# Designing a minibinder for aminoglycoside N(6')-acetyltransferase

The target is aminoglycoside N(6')-acetyltransferase type 1, a bacterial enzyme that inactivates aminoglycoside antibiotics by acetylating them. The site spans part of a helix, some strands and several loops, and mixes acidic side chains with aromatic ones. An 80-residue minibinder faces it with two helices.

Target sequence: MIRKATVQDPPLLARLAMNVWKESSLKELVAEFEQMTKSNDAVAFILFIEDQAVGFAQCQLRHDYVEGTNTSPVGYLEGIFVEKEFRHRGYASELLLKCEDWVKTKGCLQFASDCELDNIDSLAFHLKVGFTEANRMICFTKQL

Starting binder: MTRAEAILLAIYREASKDAYHVFRRNGFSREFIRKFSRAADAVYLEALEEVKKAGKLSYEILKRFLDKFLETFEEFAKRR

The predicted pose of the binder on its target:
């Protein structure tokens, strides 16, 4: 079962999101989700299996520059996670569909996302669910 | 959207594009840039409400927006 997150869910969301946002502390993520659940421009959906939260997706509207887009605002997938034991069963696609439906209600014509270049699983997922790769960047430096 | 609103959006998207590339070139993480993007959008949305209320993009509204955007960018750049 997938449901929309409420103002009571920030601790639950933050615990799941620690798997996506490894530079953030649990306290920081709780605060961010507290702000998100009060916003009309962001949403999260939580996946429950046998009353246990095992996944989530978070998306928002963005007005700033987003590579590959030419409308504003766009929907933007901020994070998506499903516990390893529940992967490859279509749950991530179901979570994404909920996000897409939500951004459509906001009038968005485009939906975007990103991942790090070395995240092969995330790249494969995005392509499978219908995203088109917009850009890549490989940056180099040399100490002199 | 009105002409004033469209002009503000165009200015914001260009400024945010520059900020994004500066942060990426200097090795800031995707997670860091995500936080900057959220803060910048809040600044933009505040300015958008001022434009809607005034019915125009005045010098004062534009200057306040640009000042706050730059302040936000500088604050994030210091966190490195």
């Amino acid at each position: 079962m997938i449901r929309k997150a409420t103002v009571q869910d920030p601790p639950l969301l933050a615990r799941l999101a620690m798997n996506v946002w490894k530079e953030s502390s649990l306290k920081e993520l709780v605060a961010e989700f507290e702000q998100m659940t009060k916003s009309n421009d962001a949403v999260a959906f939580i996946l429950f299996i046998e009353d246990q939260a095992v996944g989530f997706a978070q998306c928002q509207l963005r007005h700033d520059y987003v590579e590959g887009t030419n409308t504003s605002p766009v929907g933007y997938l901020e994070g998506i996670f499903v516990e390893k034991e529940f992967r490859h069963r279509g749950y991530a696609s179901e979570l994404l569909l909920k996000c897409e439906d939500w951004v459509k209600t906001k009038g968005c014509l485009q939906f975007a996302s990103d991942c790090e270049l070395d995240n092969i699983d995330s790249l494969a997922f995005h392509l499978k669910v219908g995203f088109t790769e917009a850009n890549r960047m490989i940056c180099f430096t040399k100490q002199l | 959207m009105t002409r004033a609103e469209a002009i503000l959006l165009a200015i914001y998207r260009e400024a945010s594009k520059d900020a994004y590339h500066v942060f990426r070139r200097n090795g800031f993480s995707r997670e860091f840039i995500r936080k900057f993007s959220r803060a910048a959008d809040a600044v933009y949305l505040e300015a958008l409400e001022e434009v809607k209320k005034a019915g125009k993009l005045s010098y004062e509204i534009l200057k306040r927006f640009l000042d706050k955007f730059l302040e936000t960018f500088e604050e994030f750049a210091k966190r490195r």

Every structure and every effect on binding described here is computed, with nothing measured in the laboratory. Each mutant is made from the best design so far and compared with it. Substitutions always refer to the binder.

## Contacts from the two helices

What happens with Arg34Lys + Lys35Tyr, in the second helix? The predicted effect is negative. Beforehand, Arg34 lies against the target's Trp21 and Glu78, Lys35 hydrogen-bonds to its Ser24, and both form salt bridges with its Glu32. The mutant cannot be placed reliably, so its contacts are unknown. Removing a positive charge beside Glu32 may matter, as may shortening the reach of position 34.

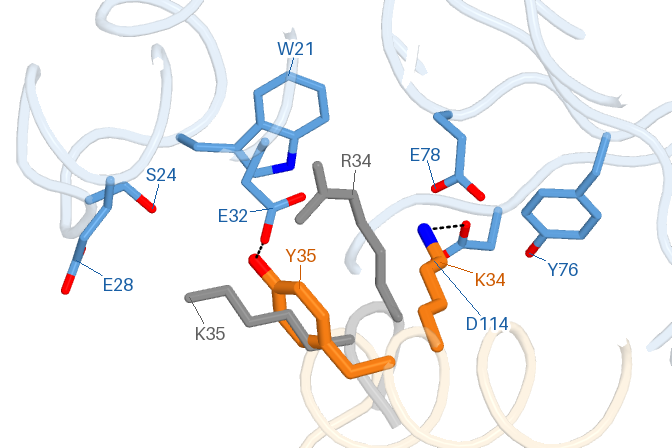
Arg34Lys + Lys35Tyr near the target's Trp21, Glu32 and Glu78, with old side chains in gray, new ones in orange and target residues in blue. In every panel, a dashed line is a polar contact in that particular model; the text goes by what most predictions agree on, which may be fewer bonds.

How does Ser16Ala + Lys17Tyr, in the first helix, fare? Its predicted effect is strongly negative. Ser16 touches the target's Asp64 and hydrogen-bonds to the backbone of Tyr65, while Lys17 rests against Tyr65. The mutant's position on the target is uncertain. Alanine lacks a hydroxyl and tyrosine brings a rigid ring, so either could disturb the fit against this loop.

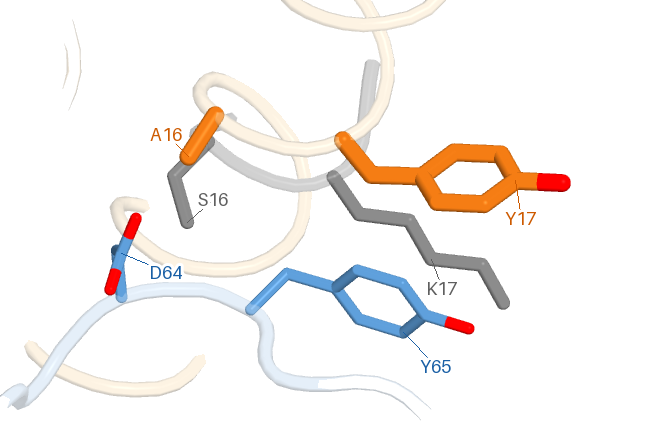
Ser16Ala + Lys17Tyr beside the target's Asp64 and Tyr65.

What does Arg38Met + Asp41Thr do in the second helix? The effect is predicted to be negative. Arg38 forms salt bridges with the target's Glu32 and Glu78 and a hydrogen bond with Gln60. The binder's Asp41 hydrogen-bonds to the target's His63 and to the backbone of His63 and Asp64. No dependable arrangement emerges for the mutant, plausibly because methionine cannot make salt bridges or threonine cannot reproduce the backbone bonds.

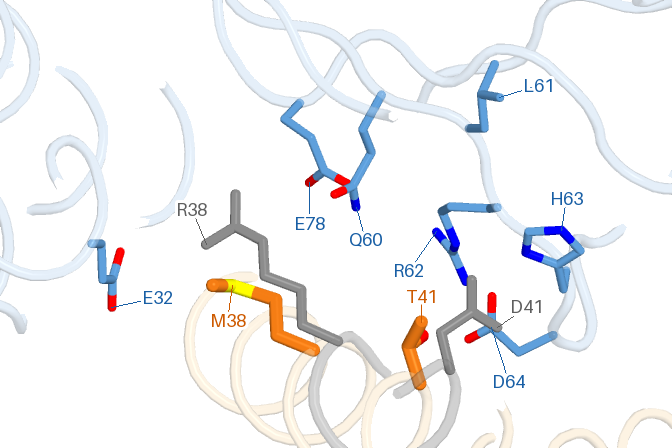
Arg38Met + Asp41Thr with the target's Glu32, Gln60, His63, Asp64 and Glu78.

What about Glu31Asp + Ser37Thr, on the same helix? The predicted effect is negative. Glu31 touches the target's Trp21 and hydrogen-bonds to Ser24 and nearby backbone, although it lies close to the like-charged Glu23. Ser37 hydrogen-bonds to the target's Arg62 and Asp64. The mutant's placement is unresolved. Aspartate keeps the charge with less reach, and threonine adds a methyl group that might crowd its neighbors.

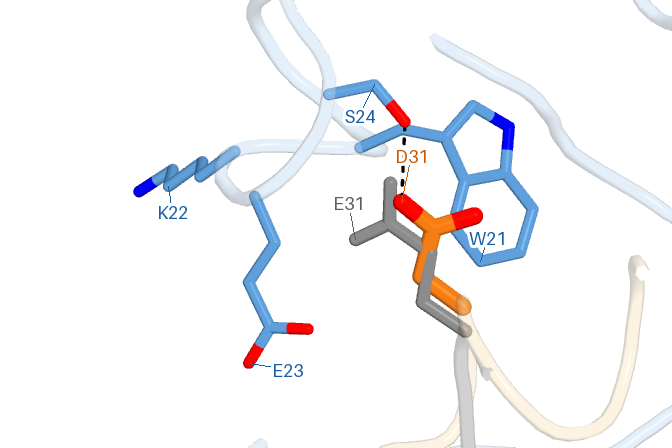
Glu31Asp near the target's Trp21, Glu23 and Ser24.

## Along the second helix

Does Glu50Ala make a difference? Its predicted effect is neutral. Neither side chain keeps a consistent contact with the target, which probably explains why removing this charge matters so little.

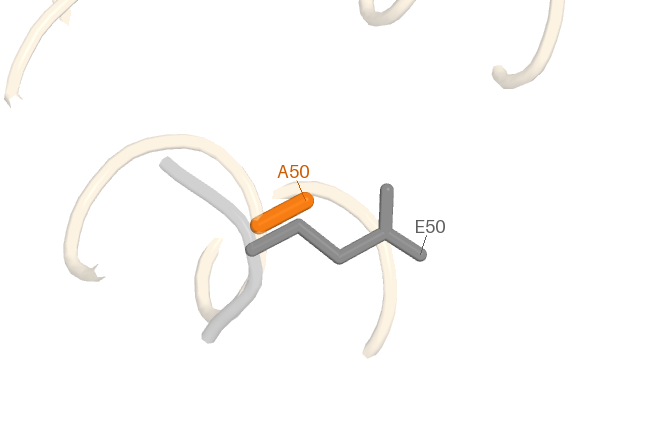
Glu50Ala, with no target residue close enough to be drawn.

How does Glu31Phe + Asp41Glu compare? A strongly negative effect is predicted, and the model cannot settle how the mutant sits. Phenylalanine cannot replace the side-chain hydrogen bonds of Glu31 around the target's Ser24. At binder position 41, the longer glutamate may overshoot the backbone of the target's His63 and Asp64. The two changes cannot be judged separately.

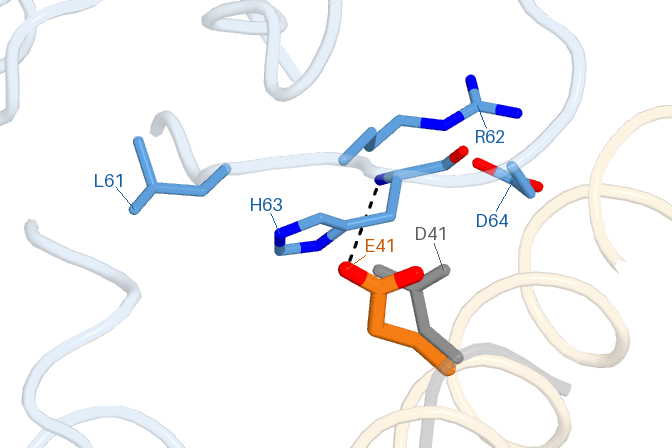
Asp41Glu beside the target's Arg62, His63 and Asp64.

What follows from Glu31Val alone? The predicted effect is neutral. Valine makes no lasting target contact, giving up the hydrogen bonds of Glu31 along with its closeness to the target's Glu23. The binder's Arg30 gains a salt bridge with Glu116, Ser29 loses its bond to Glu23, and Arg34 trades Trp21 and Glu32 for the like-charged Arg62. Gains and losses may cancel, and the bonds of Glu31 appear dispensable.

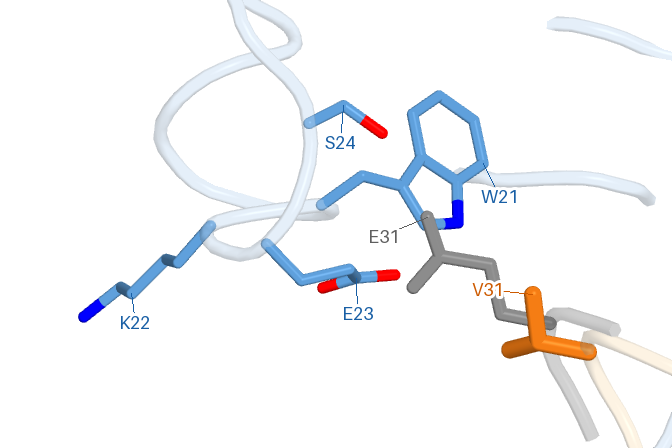
Glu31Val near the target's Trp21, Glu23 and Ser24.

What comes of Arg38Lys + Asp41Glu, which preserves both charges? The effect is negative in the prediction, with no trustworthy placement of the mutant. Lysine lacks the broad guanidinium group with which Arg38 engages the target's Glu32, Gln60 and Glu78, and glutamate moves the acid that bonds to His63 and Asp64. Shape seems to matter as well as charge at one or both positions.

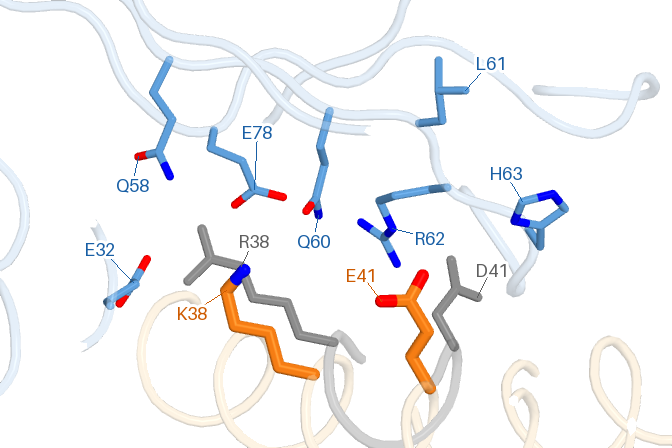
Arg38Lys + Asp41Glu with the target's Glu32, Gln60, His63 and Glu78.

How does Lys35Thr + Asp41Phe turn out? The predicted effect is strongly negative, and the mutant's contacts cannot be established. Threonine cannot supply the salt bridge from Lys35 to the target's Glu32, and phenylalanine cannot take over the hydrogen bonds to the backbone of His63 and Asp64. Every replacement of the binder's Asp41 so far has fared poorly, though always alongside another substitution.

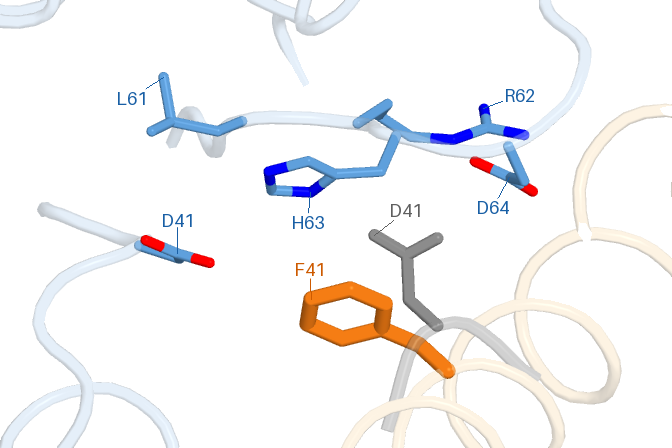
The binder's Asp41Phe beside the target's Arg62, His63 and Asp64.

## The target's loops and acidic helix

What is the result of Arg13Lys + Arg30Pro, one in each helix? The predicted effect is neutral. Arg13 hydrogen-bonds to the backbone of the target's Asp64, whereas Lys13 touches both His63 and Asp64 and bonds to their backbone. Arg30 contacts the target's Trp21 and Asp114 through Glu116, with a salt bridge to Asp114, but proline touches only Glu116. The binder's Arg34 also loses its salt bridge to Glu32. A gain at position 13 may offset these losses.

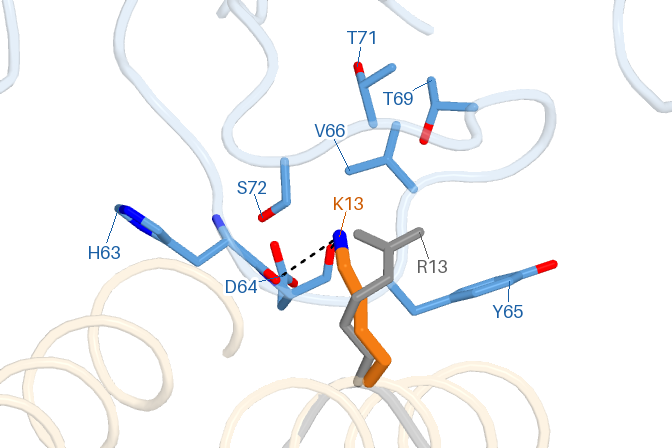
Arg13Lys beside the target's His63, Asp64 and Tyr65.

What does the charge reversal Glu31Arg do? Its predicted effect is positive, and this mutant becomes the best design so far. Arginine keeps the contact with the target's Trp21 and the hydrogen bond to Ser24, leaves Glu23 behind and forms a salt bridge with Glu32. The binder's Arg34 moves from Trp21 and Glu32 to Tyr76, and Ser29 loses its bond to Glu23. Since valine also escapes Glu23 without benefit, the gain probably comes from a long, positive side chain reaching Glu32 while keeping Trp21 and Ser24.

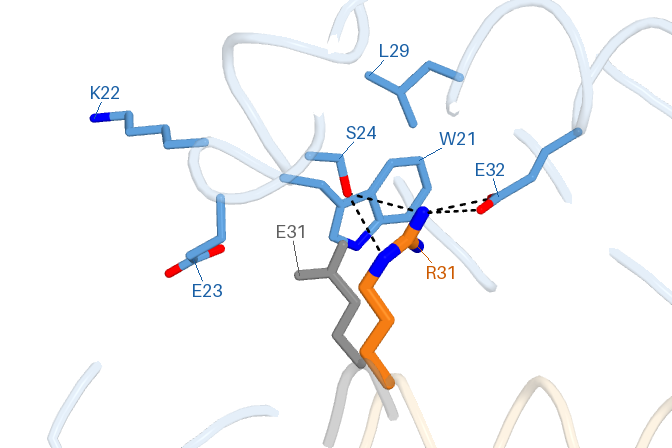
Glu31Arg with the target's Trp21, Glu23, Ser24 and Glu32.

With Arg31 carried forward, how does Tyr12Lys + Arg13Tyr fare in the first helix? The prediction is of a strongly negative effect. Tyr12 lies against the target's His63 and Asp64, and Arg13 now hydrogen-bonds to Thr69 and to the backbone of Asp64 and Thr69. The mutant has no reliable fit. Exchanging ring and charge may remove a flat contact surface at 12, a flexible hydrogen-bond donor at 13, or both.

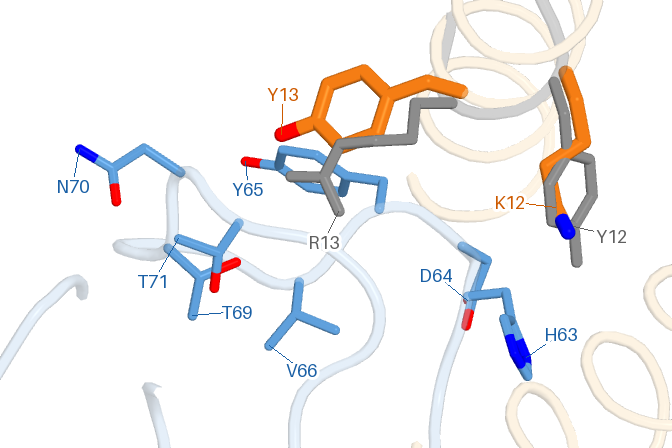
Tyr12Lys + Arg13Tyr near the target's His63, Asp64 and Thr69.

What happens with Arg30Thr + Arg31Glu, at the start of the second helix? The predicted effect is strongly negative. In the best design so far, Arg30 forms a salt bridge with the target's Glu116, and Arg31 forms one with Glu32. The mutant's placement is doubtful. Returning to Glu31 undoes the earlier gain, and removing the neighboring positive charge may further worsen the match to this acidic surface.

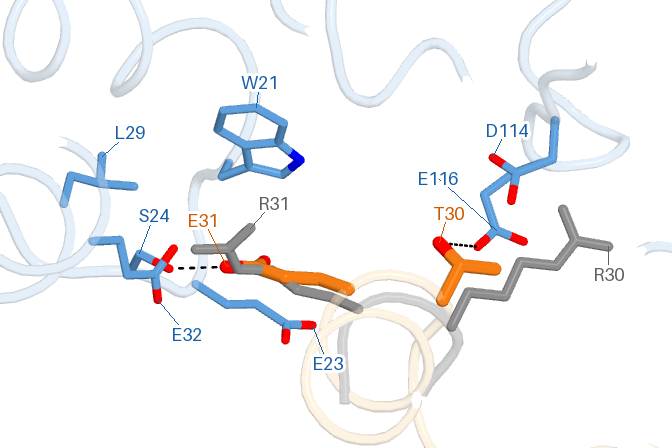
Arg30Thr + Arg31Glu with the target's Trp21, Glu32, Asp114 and Glu116.

Does Lys35Arg change anything? The effect is predicted to be neutral. Both side chains form a salt bridge with the target's Glu32, and arginine adds a hydrogen bond to Ser24 without evident benefit. The shared positive charge seems to be what counts, so Lys35 stays.

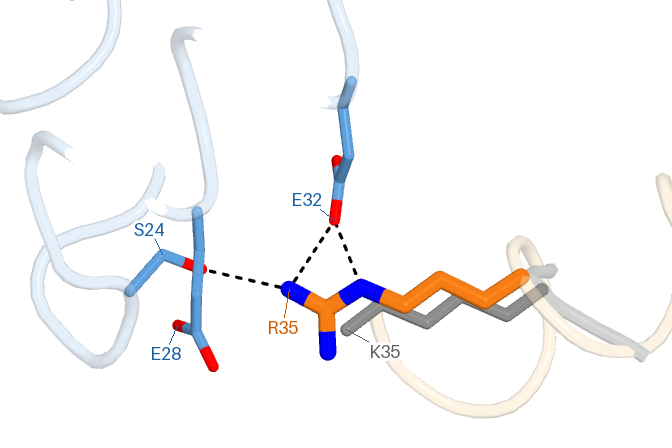
Lys35Arg near the target's Ser24, Glu28 and Glu32.

## Around the target's His63 and the Asp114 loop

What does Arg13Lys + Tyr20Gln do in the first helix? The predicted effect is positive, so both substitutions join Arg31 in the best design so far. Lys13 gives up the target's Thr69 and hydrogen-bonds to the backbone of His63 and Asp64. Tyr20 only rests against the target's Tyr65, whereas Gln20 bonds to its backbone and to Asp64. The binder's Ser16 gains a bond to Asp64, while its Leu9 leaves Ser72 and its Asp41 loses a bond to His63. Added hydrogen bonding to this loop may explain the gain, but neither substitution is tested alone.

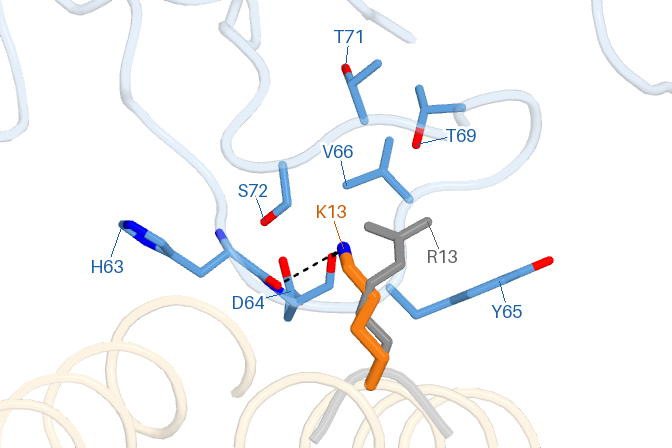
Arg13Lys beside the target's His63, Asp64 and Thr69.

How does Leu45Met, in the second helix, compare? Its predicted effect is neutral. Leucine and methionine both lie against the target's His63, and these similarly sized hydrophobic side chains appear interchangeable here.

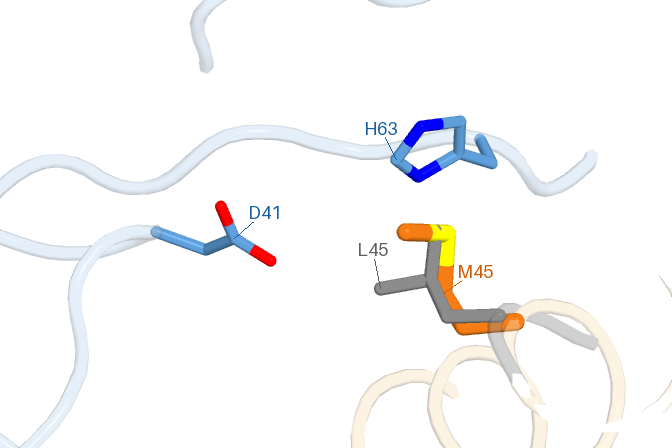
Leu45Met near the target's His63 and Asp41.

What comes of Arg30Leu + Leu45Phe? A negative effect is predicted. Leu30 still touches the target's Asp114, Cys115 and Glu116, but the salt bridge to Glu116 gives way to a backbone hydrogen bond. Phe45 contacts His63, as leucine does. The binder's Arg34 gains contact with Glu78, and its Asp41 regains a bond to His63. The lost charge could be responsible, but the mutant with Pro30 is neutral, so the bulkier Phe45 may also contribute.

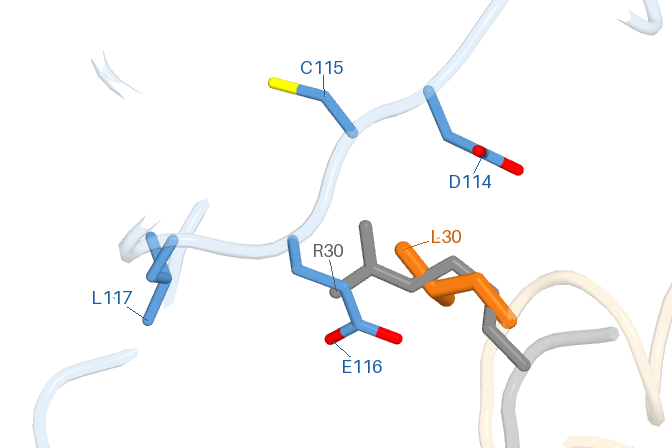
Arg30Leu beside the target's Asp114, Cys115 and Glu116.

What is the outcome of Tyr12His + Val22Ser, in the first helix? The predicted effect is positive, and both substitutions are kept. His12 lies against the target's His63 and Asp64, as tyrosine does, while position 22 has no persistent target contact before or after. The binder's Leu9 returns to Ser72 and its Asp41 gains contact with Asp64, but Ser16 loses its hydrogen bonds to Asp64 and Tyr65. These contacts do not clearly explain the gain.

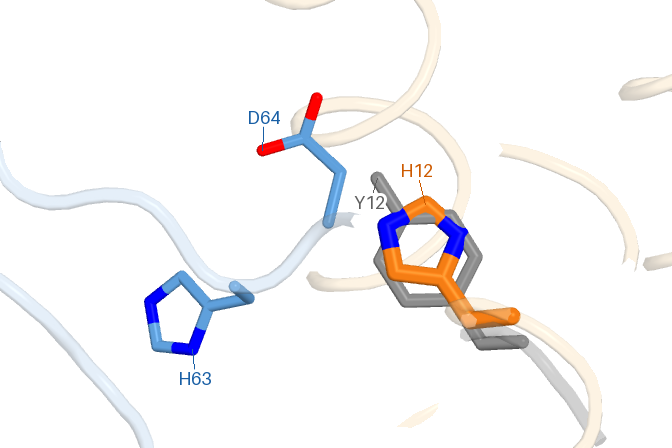
Tyr12His beside the target's His63 and Asp64.

## The interface as a whole

The best design overall carries Tyr12His + Arg13Lys + Tyr20Gln + Val22Ser + Glu31Arg. Its predicted advantage over the start is large, and its interface is modelled with confidence.

Final binder: MTRAEAILLAIHKEASKDAQHSFRRNGFSRRFIRKFSRAADAVYLEALEEVKKAGKLSYEILKRFLDKFLETFEEFAKRR

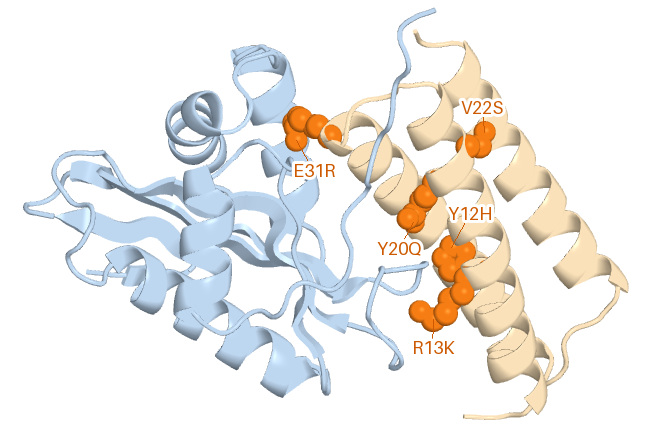
The final complex, with the target in pale blue, the binder in pale orange and side chains that differ from the start as orange spheres.

The predictions favor long, positive side chains facing the target's acidic residues. The binder's Arg31 and Lys35 pair with Glu32, Lys35 also with Glu28, Arg34 and Arg38 with Glu78, and Arg30 with Asp114 and Glu116. Arginine at 31 is the only gain traced to a single substitution, while position 35 accepts lysine or arginine.

Around the target's His63, Asp64 and Tyr65, the predictions favor well-placed hydrogen bonds, especially to the backbone. The binder's Lys13, Gln20, Ser37 and Asp41 supply them, the last despite its closeness to the like-charged Asp64. A ring at 12 and leucine or methionine at 45 cover His63, and Ser16 and Lys17 rest against the loop.

The predictions disfavor an acid at binder position 31 and, with the caution that these changes come in pairs, losing the positive charge at 35, replacing Arg34, Arg38 or Asp41, and putting tyrosine at 13 or 17.